# Minibinder variants against DinB

The target was the bacterial damage-inducible protein DinB.

Target sequence: MAMLYSHPSRMAAYNTWANARLYDAATALTDFERKRDVKAYFTSLHGTLNHLLTADRIWLKRLTGEGEAPAKLDTVLFEQFSDLREAREVEDKRLMDYAATVKPEQLDDILEYVNTRGEAKALPLGVVLTHVFNHQTHHRGQATHILRQLGVAEPPSLDLLYFALPTA

Starting binder sequence: HNNYDSAEDIEELRLDLAEKFLLKMLKKLKKKGLSSGSEELAELMFYYASLFYQFFDEWVANGVGDPEEFLQELIDFVNQ

The predicted pose of the binder on its target:
Amino acid sequence: MAMLYSHPSRMAAYNTWANARLYDAATALTDFERKRDVKAYFTSLHGTLNHLLTADRIWLKRLTGEGEAPAKLDTVLFEQFSDLREAREVEDKRLMDYAATVKPEQLDDILEYVNTRGEAKALPLGVVLTHVFNHQTHHRGQATHILRQLGVAEPPSLDLLYFALPTA
Amino acid sequence: HNNYDSAEDIEELRLDLAEKFLLKMLKKLKKKGLSSGSEELAELMFYYASLFYQFFDEWVANGVGDPEEFLQELIDFVNQ
């Protein structure tokens, strides 16, 4: 089976699919609703979506050496939702393009970077990619919970199984 | 007092502890003979990352304690 050789590409495709569904639901809300303080970890739906983009920009800059990354994890990159959605789509394509370059033998290669606190880090690429994709999945779960708090009766399913990834 | 009084502080702590935990899990799985690139290794690493986030959120909700104790307790739990 070739699933593992394309695993980073498959997870990047899942990420794009899940973000598109989440952003479709968010687009149906007013800007006031998206920015309402619902006591979420990043305050609001808008705050949660900004955090996801911020983290991806930081990681993709570390992974590729290119792109813009904010200095702080809590940076609000875009106040306008339409700009945020456009930037999310661009970043999803960047992640898919990067993931397509990853070969299985590279997963043991060490990624060196300096974190936001100025500390030198060195981690296997496979660990970094595991973290990136799980961070995305975790906070998207928080976003779907916020959709329920805002009165969306049937938030989109973001389950990996529903995406129909190859399974064992 | 602790130094974790903002969402940014908590998120940085989450990233730091997740990295430490996942590195330990990778070493454990390789010691069991799983190779990088294997389907089983990738699935288990994804499972361990999901487990970490669940336990971390519960730990924060119950009051942030000593991060090294949290990390060690999680490692011990998965090694049972």

All structures and outcomes here were computed, so they are plausible predictions that no experiment has checked.

## 1. L15E+F46M

The L15E+F46M candidate was a keeper, predicted to bind far better than the starting design. On binder helix 1, E15 retained the leucine's contact with target H131, reached W59 and formed a salt bridge with R62. On helix 2, the flexible M46 gave up target M11 and L160, stayed against F133 and N134, and added T130 and a backbone hydrogen bond to N134. Charge pairing and a better fit may both have helped, but neither mutation was tested alone. This became the parent.

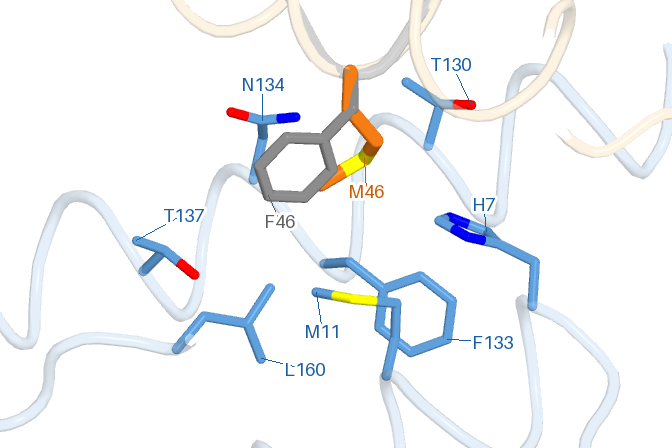
F46M near target M11, T130, F133 and N134, with the old side chain gray, the new one orange and target residues blue. Throughout, dashed lines are the polar contacts of just the one model drawn; the description keeps to bonds found in a majority of the models.

## 2. S36H

Compared with the parent, S36H produced looser predicted binding. The serine, in a binder loop, had hydrogen-bonded to target D108. Histidine did so too, while also bonding to that residue's backbone and leaning on target L107, so the contacts did not explain the loss.

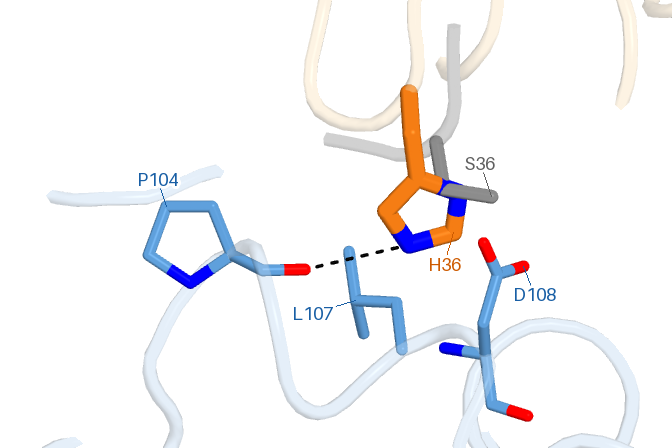
S36H beside target P104, L107 and D108.

## 3. A42I+M46V

With A42I+M46V built in, the binder was a far looser partner in the model. On helix 2, I42 added target L107 to the alanine's contact with H7. V46, however, only grazed target H7, T130 and N134, losing F133 and the backbone hydrogen bond. Valine was probably too short, though both new residues are β-branched and could have strained the helix.

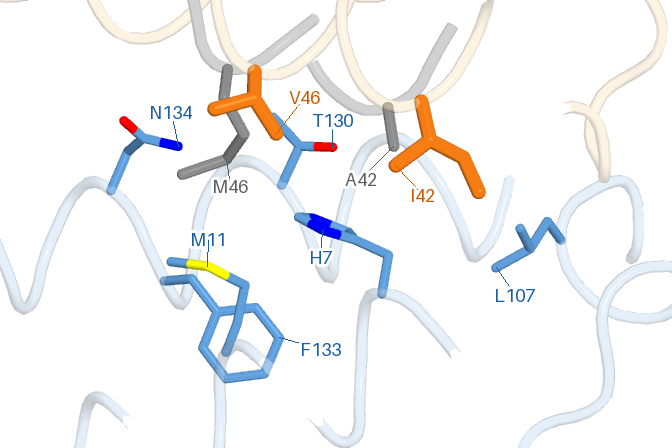
A42I+M46V with target H7, L107, T130, F133 and N134.

## 4. A49R

The consequence of A49R was greatly weakened predicted binding. A49, on binder helix 2, had rested against target N134. The arginine variant could not be placed reliably on the target, perhaps because a long, charged side chain had no room where a methyl group had sat.

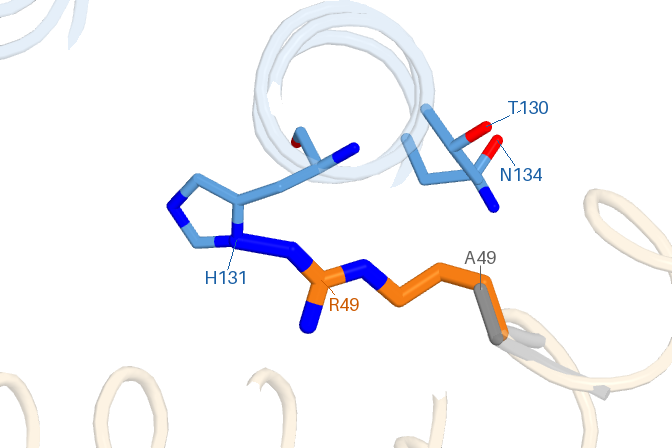
A49R with target T130, H131 and N134.

## 5. Y4G+A49D

For Y4G+A49D, computed binding was weaker than the parent's. Binder loop position 4 made no lasting target contact as either residue. D49 lay against target T130 and N134 and hydrogen-bonded to the latter, but binder L22, M46 and Y53 lost target T130, F133 and H135, respectively. Crowding or burial of the carboxylate may have outweighed the new bonding, although the glycine could also have contributed.

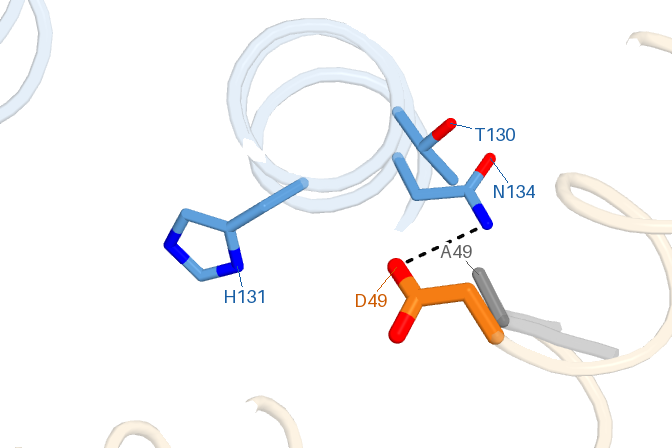
A49D facing target T130, H131 and N134.

## 6. Y53S

When Y53S was introduced, predicted binding improved. The helix 2 tyrosine had lain against target H135 and H138; serine kept H138 and hydrogen-bonded to N134. Elsewhere, binder R14 gained a hydrogen bond to target H138 and binder M46 reached target H7, while the packing of helix 1 shifted. A small hydroxyl side chain may have let the helices settle better on this polar patch. The mutation was carried forward.

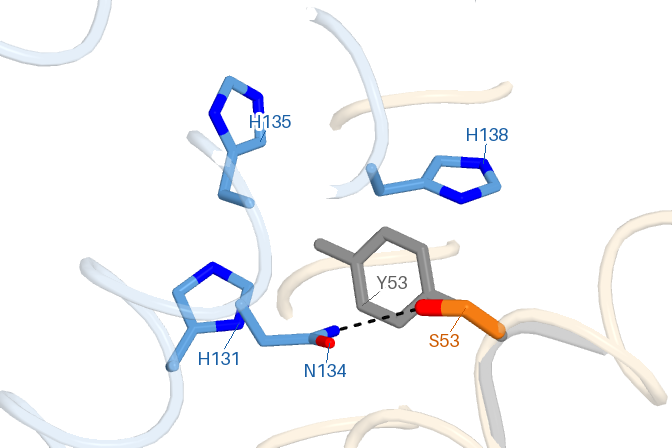
Y53S alongside target N134, H135 and H138.

## 7. E8D

The E8D candidate brought no predicted gain or loss. On binder helix 1, aspartate added a hydrogen bond to the backbone of target L73, but like glutamate it held a negative charge near target D74. Shortening the side chain presumably left any repulsion in place.

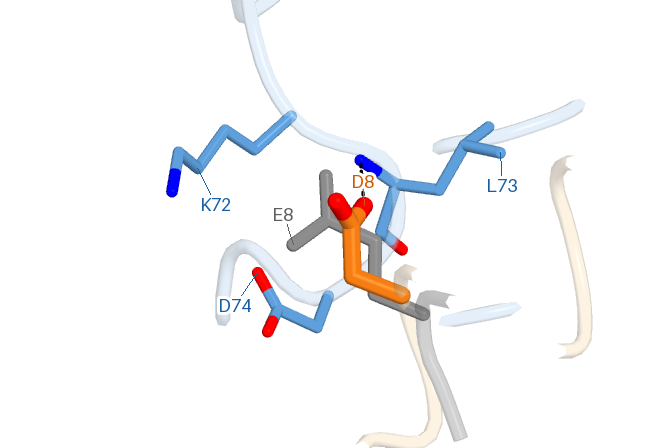
E8D next to target K72, L73 and D74.

## 8. E39K

Set against the parent, E39K produced equivalent modelled binding. Reversing this charge on binder helix 2 exchanged a salt bridge with target R10 for packing against target Y5. Either the bridge was worth little or the new contact made up for it.

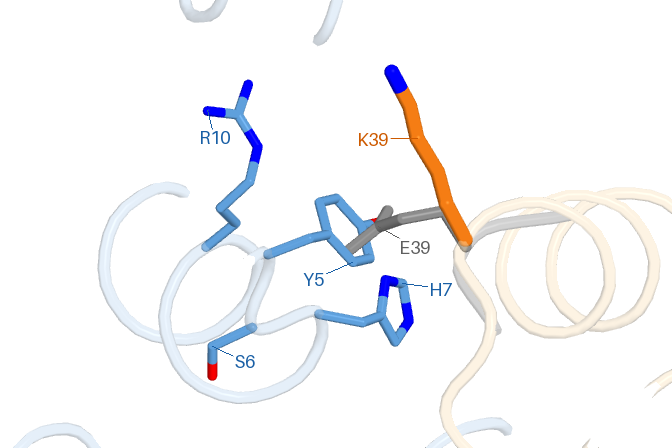
E39K near target Y5, H7 and R10.

## 9. E8V

With E8V engineered in, the binder was predicted to be an essentially unchanged partner. Valine still touched target D74 but removed the like-charge pairing, suggesting that the repulsion had cost little.

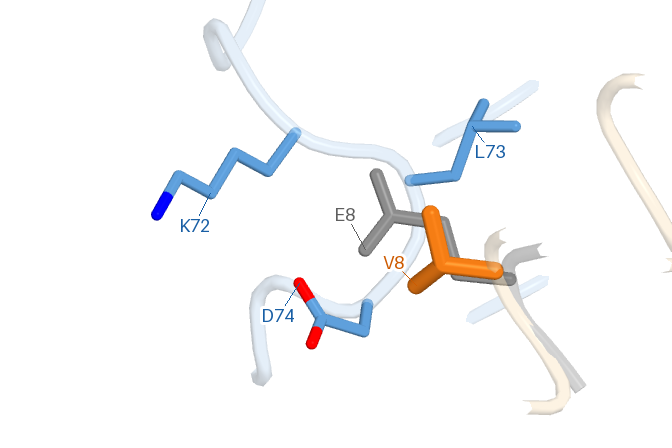
E8V beside target K72, L73 and D74.

## 10. G37S

The result of G37S was preserved binding in the model. The binder's loop glycine had only brushed target P104 and L107, whereas serine sat against P104. That small contact was apparently too minor to matter.

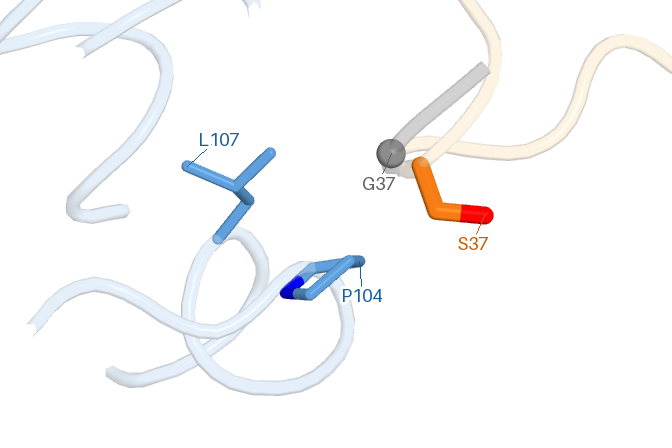
G37S with target P104 and L107.

## 11. D16H

For D16H, predicted binding was on par with the parent's. On binder helix 1, a salt bridge to target K121 became a hydrogen bond to the same lysine, so a negative charge seemed unnecessary here.

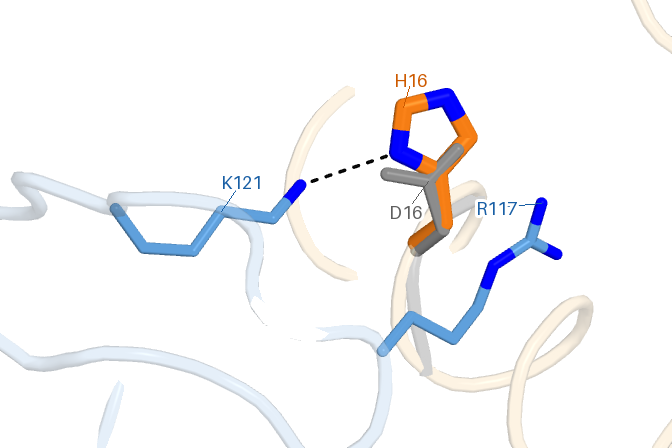
D16H near target R117 and K121.

## 12. D16Q

When D16Q went into the parent, computed binding held steady. Glutamine lost the salt bridge to target K121 and only skimmed R117 and E119. Together with D16H, this suggested that binder position 16 contributed little, as is common for solvent-exposed charge pairs.

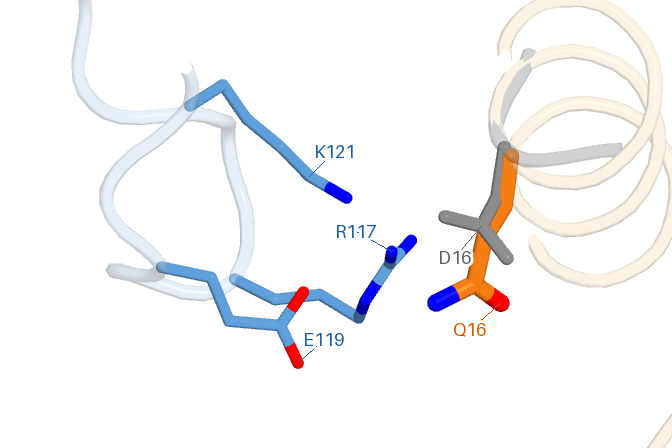
D16Q with target R117, E119 and K121.

## 13. A49G

The A49G candidate came out even with the parent in predicted binding. Glycine lost the alanine's packing against target N134 but retained the backbone hydrogen bond. Close approach of the binder backbone probably mattered more than the methyl group.

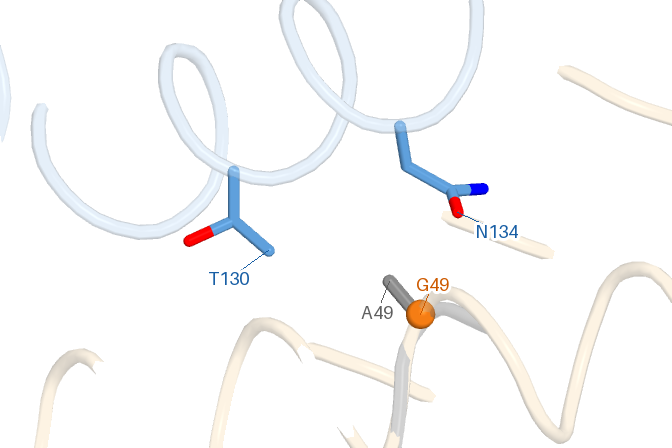
A49G opposite target T130 and N134.

## 14. E19L

Relative to the parent, E19L produced tighter predicted binding. The helix 1 glutamate had hydrogen-bonded to target Y113, paired with K121 and touched L123. Leucine gave up the polar interactions and nestled among target W59, L123 and H131. Covering these aromatic and aliphatic surfaces was probably worth more than bonds that had to compete with water. Binder E8 also gained hydrogen bonds to the backbone of target L73 and D74. This candidate became the parent.

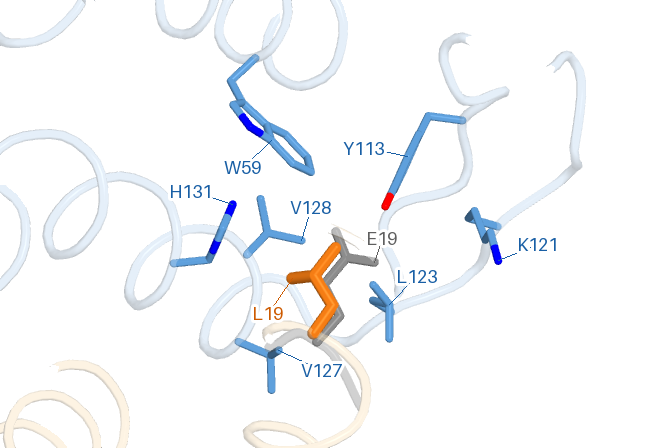
E19L among target W59, Y113, K121, L123 and H131.

## 15. H1M+L23I

Carrying H1M+L23I, the binder was expected to be about as tight a partner as the parent. Its first residue had no persistent target contact before or after. On helix 1, I23 traded the leucine's contact with target P124 for L123 and V127, apparently an even exchange of hydrophobic surface.

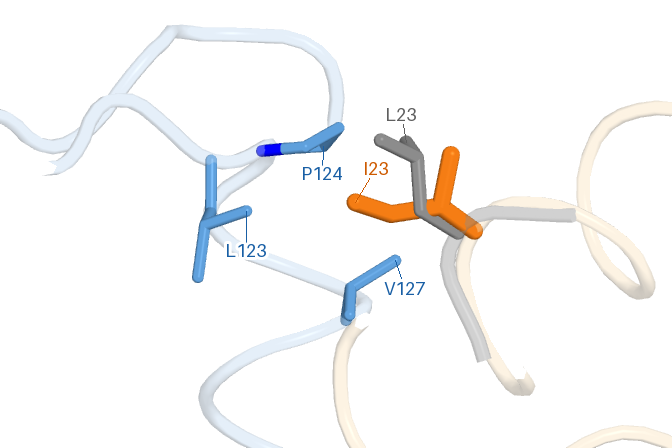
L23I beside target L123, P124 and V127.

## 16. R14M+A42F

The outcome of R14M+A42F was preserved predicted binding. On binder helix 1, methionine, like arginine, made only glancing contact around target H138 and H139. On helix 2, F42 kept target H7 and added M11, while binder E8 lost its hydrogen bonds to the target backbone. The mutations may each have been neutral, or their effects may have cancelled.

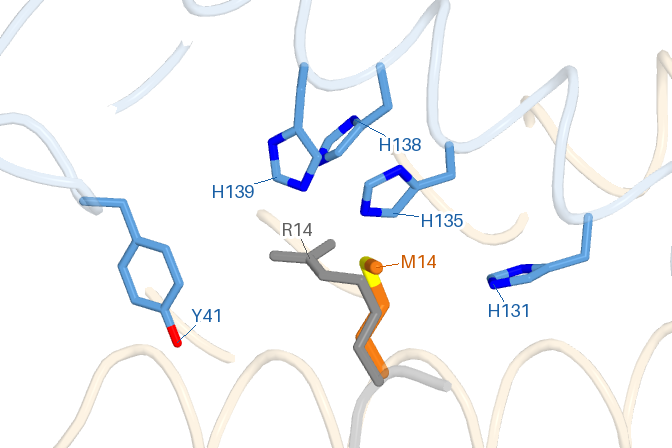
R14M near target Y41, H135, H138 and H139.

## 17. A49L

For A49L, modelled binding was far weaker than the parent's. Leucine pressed against target T130 and N134 but lost the alanine's backbone hydrogen bond to N134, and binder E8 lost its hold on the target backbone at L73 and D74. The extra bulk probably shifted the binder. Size would explain the whole series at position 49: glycine was tolerated, while candidates with larger basic, acidic or hydrophobic residues all fared worse.

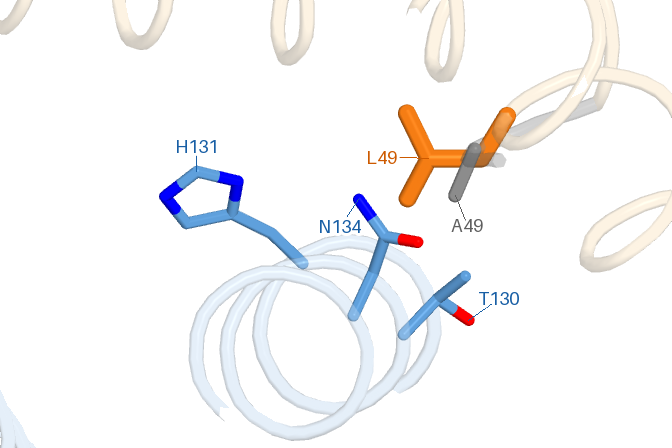
A49L facing target T130, H131 and N134.

## The overall best design

The best candidate carried L15E+E19L+F46M+Y53S and was predicted to bind far better than the starting design, with a confidently modelled interface.

Final binder sequence: HNNYDSAEDIEELREDLALKFLLKMLKKLKKKGLSSGSEELAELMMYYASLFSQFFDEWVANGVGDPEEFLQELIDFVNQ

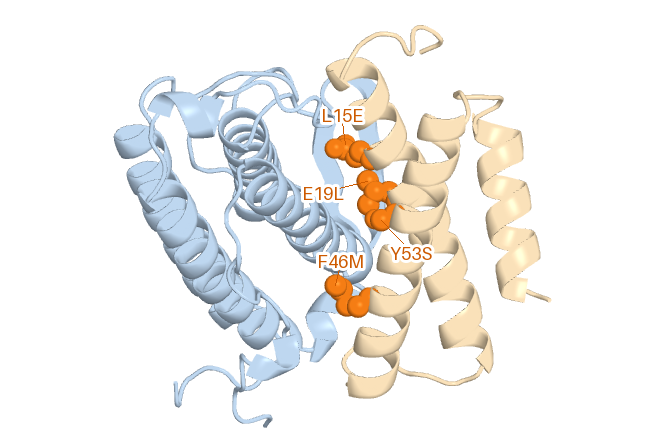
The whole final complex, with the target pale blue, the binder pale orange and side chains that differ from the start as orange spheres.

## What DinB wants from a binder

On binder helix 1, the predictions favored leucine over glutamate at position 19, against target W59, L123 and H131. Binder L22, L23 and L26 continued this hydrophobic stripe. Glutamate at 15, paired with target R62, was favored jointly with methionine at 46, which reached from helix 2 to target T130, F133 and N134. Further along helix 2, small residues suited the surface around target N134: alanine or glycine at 49 and serine at 53. Binder E11, E12, K30 and D57 supplied additional polar contacts, but their importance was untested.

The predictions argued against residues larger than alanine at binder position 49, histidine in place of S36, and the β-branched pair A42I+M46V. The mutations tried at 8, 16, 37 and 39 made little difference, even when they removed a salt bridge or a like-charge pairing. Overall, the model favored hydrophobic cover near target W59 and L123, probably an acid beside target R62, and side chains small enough to let helix 2 lie close to target N134.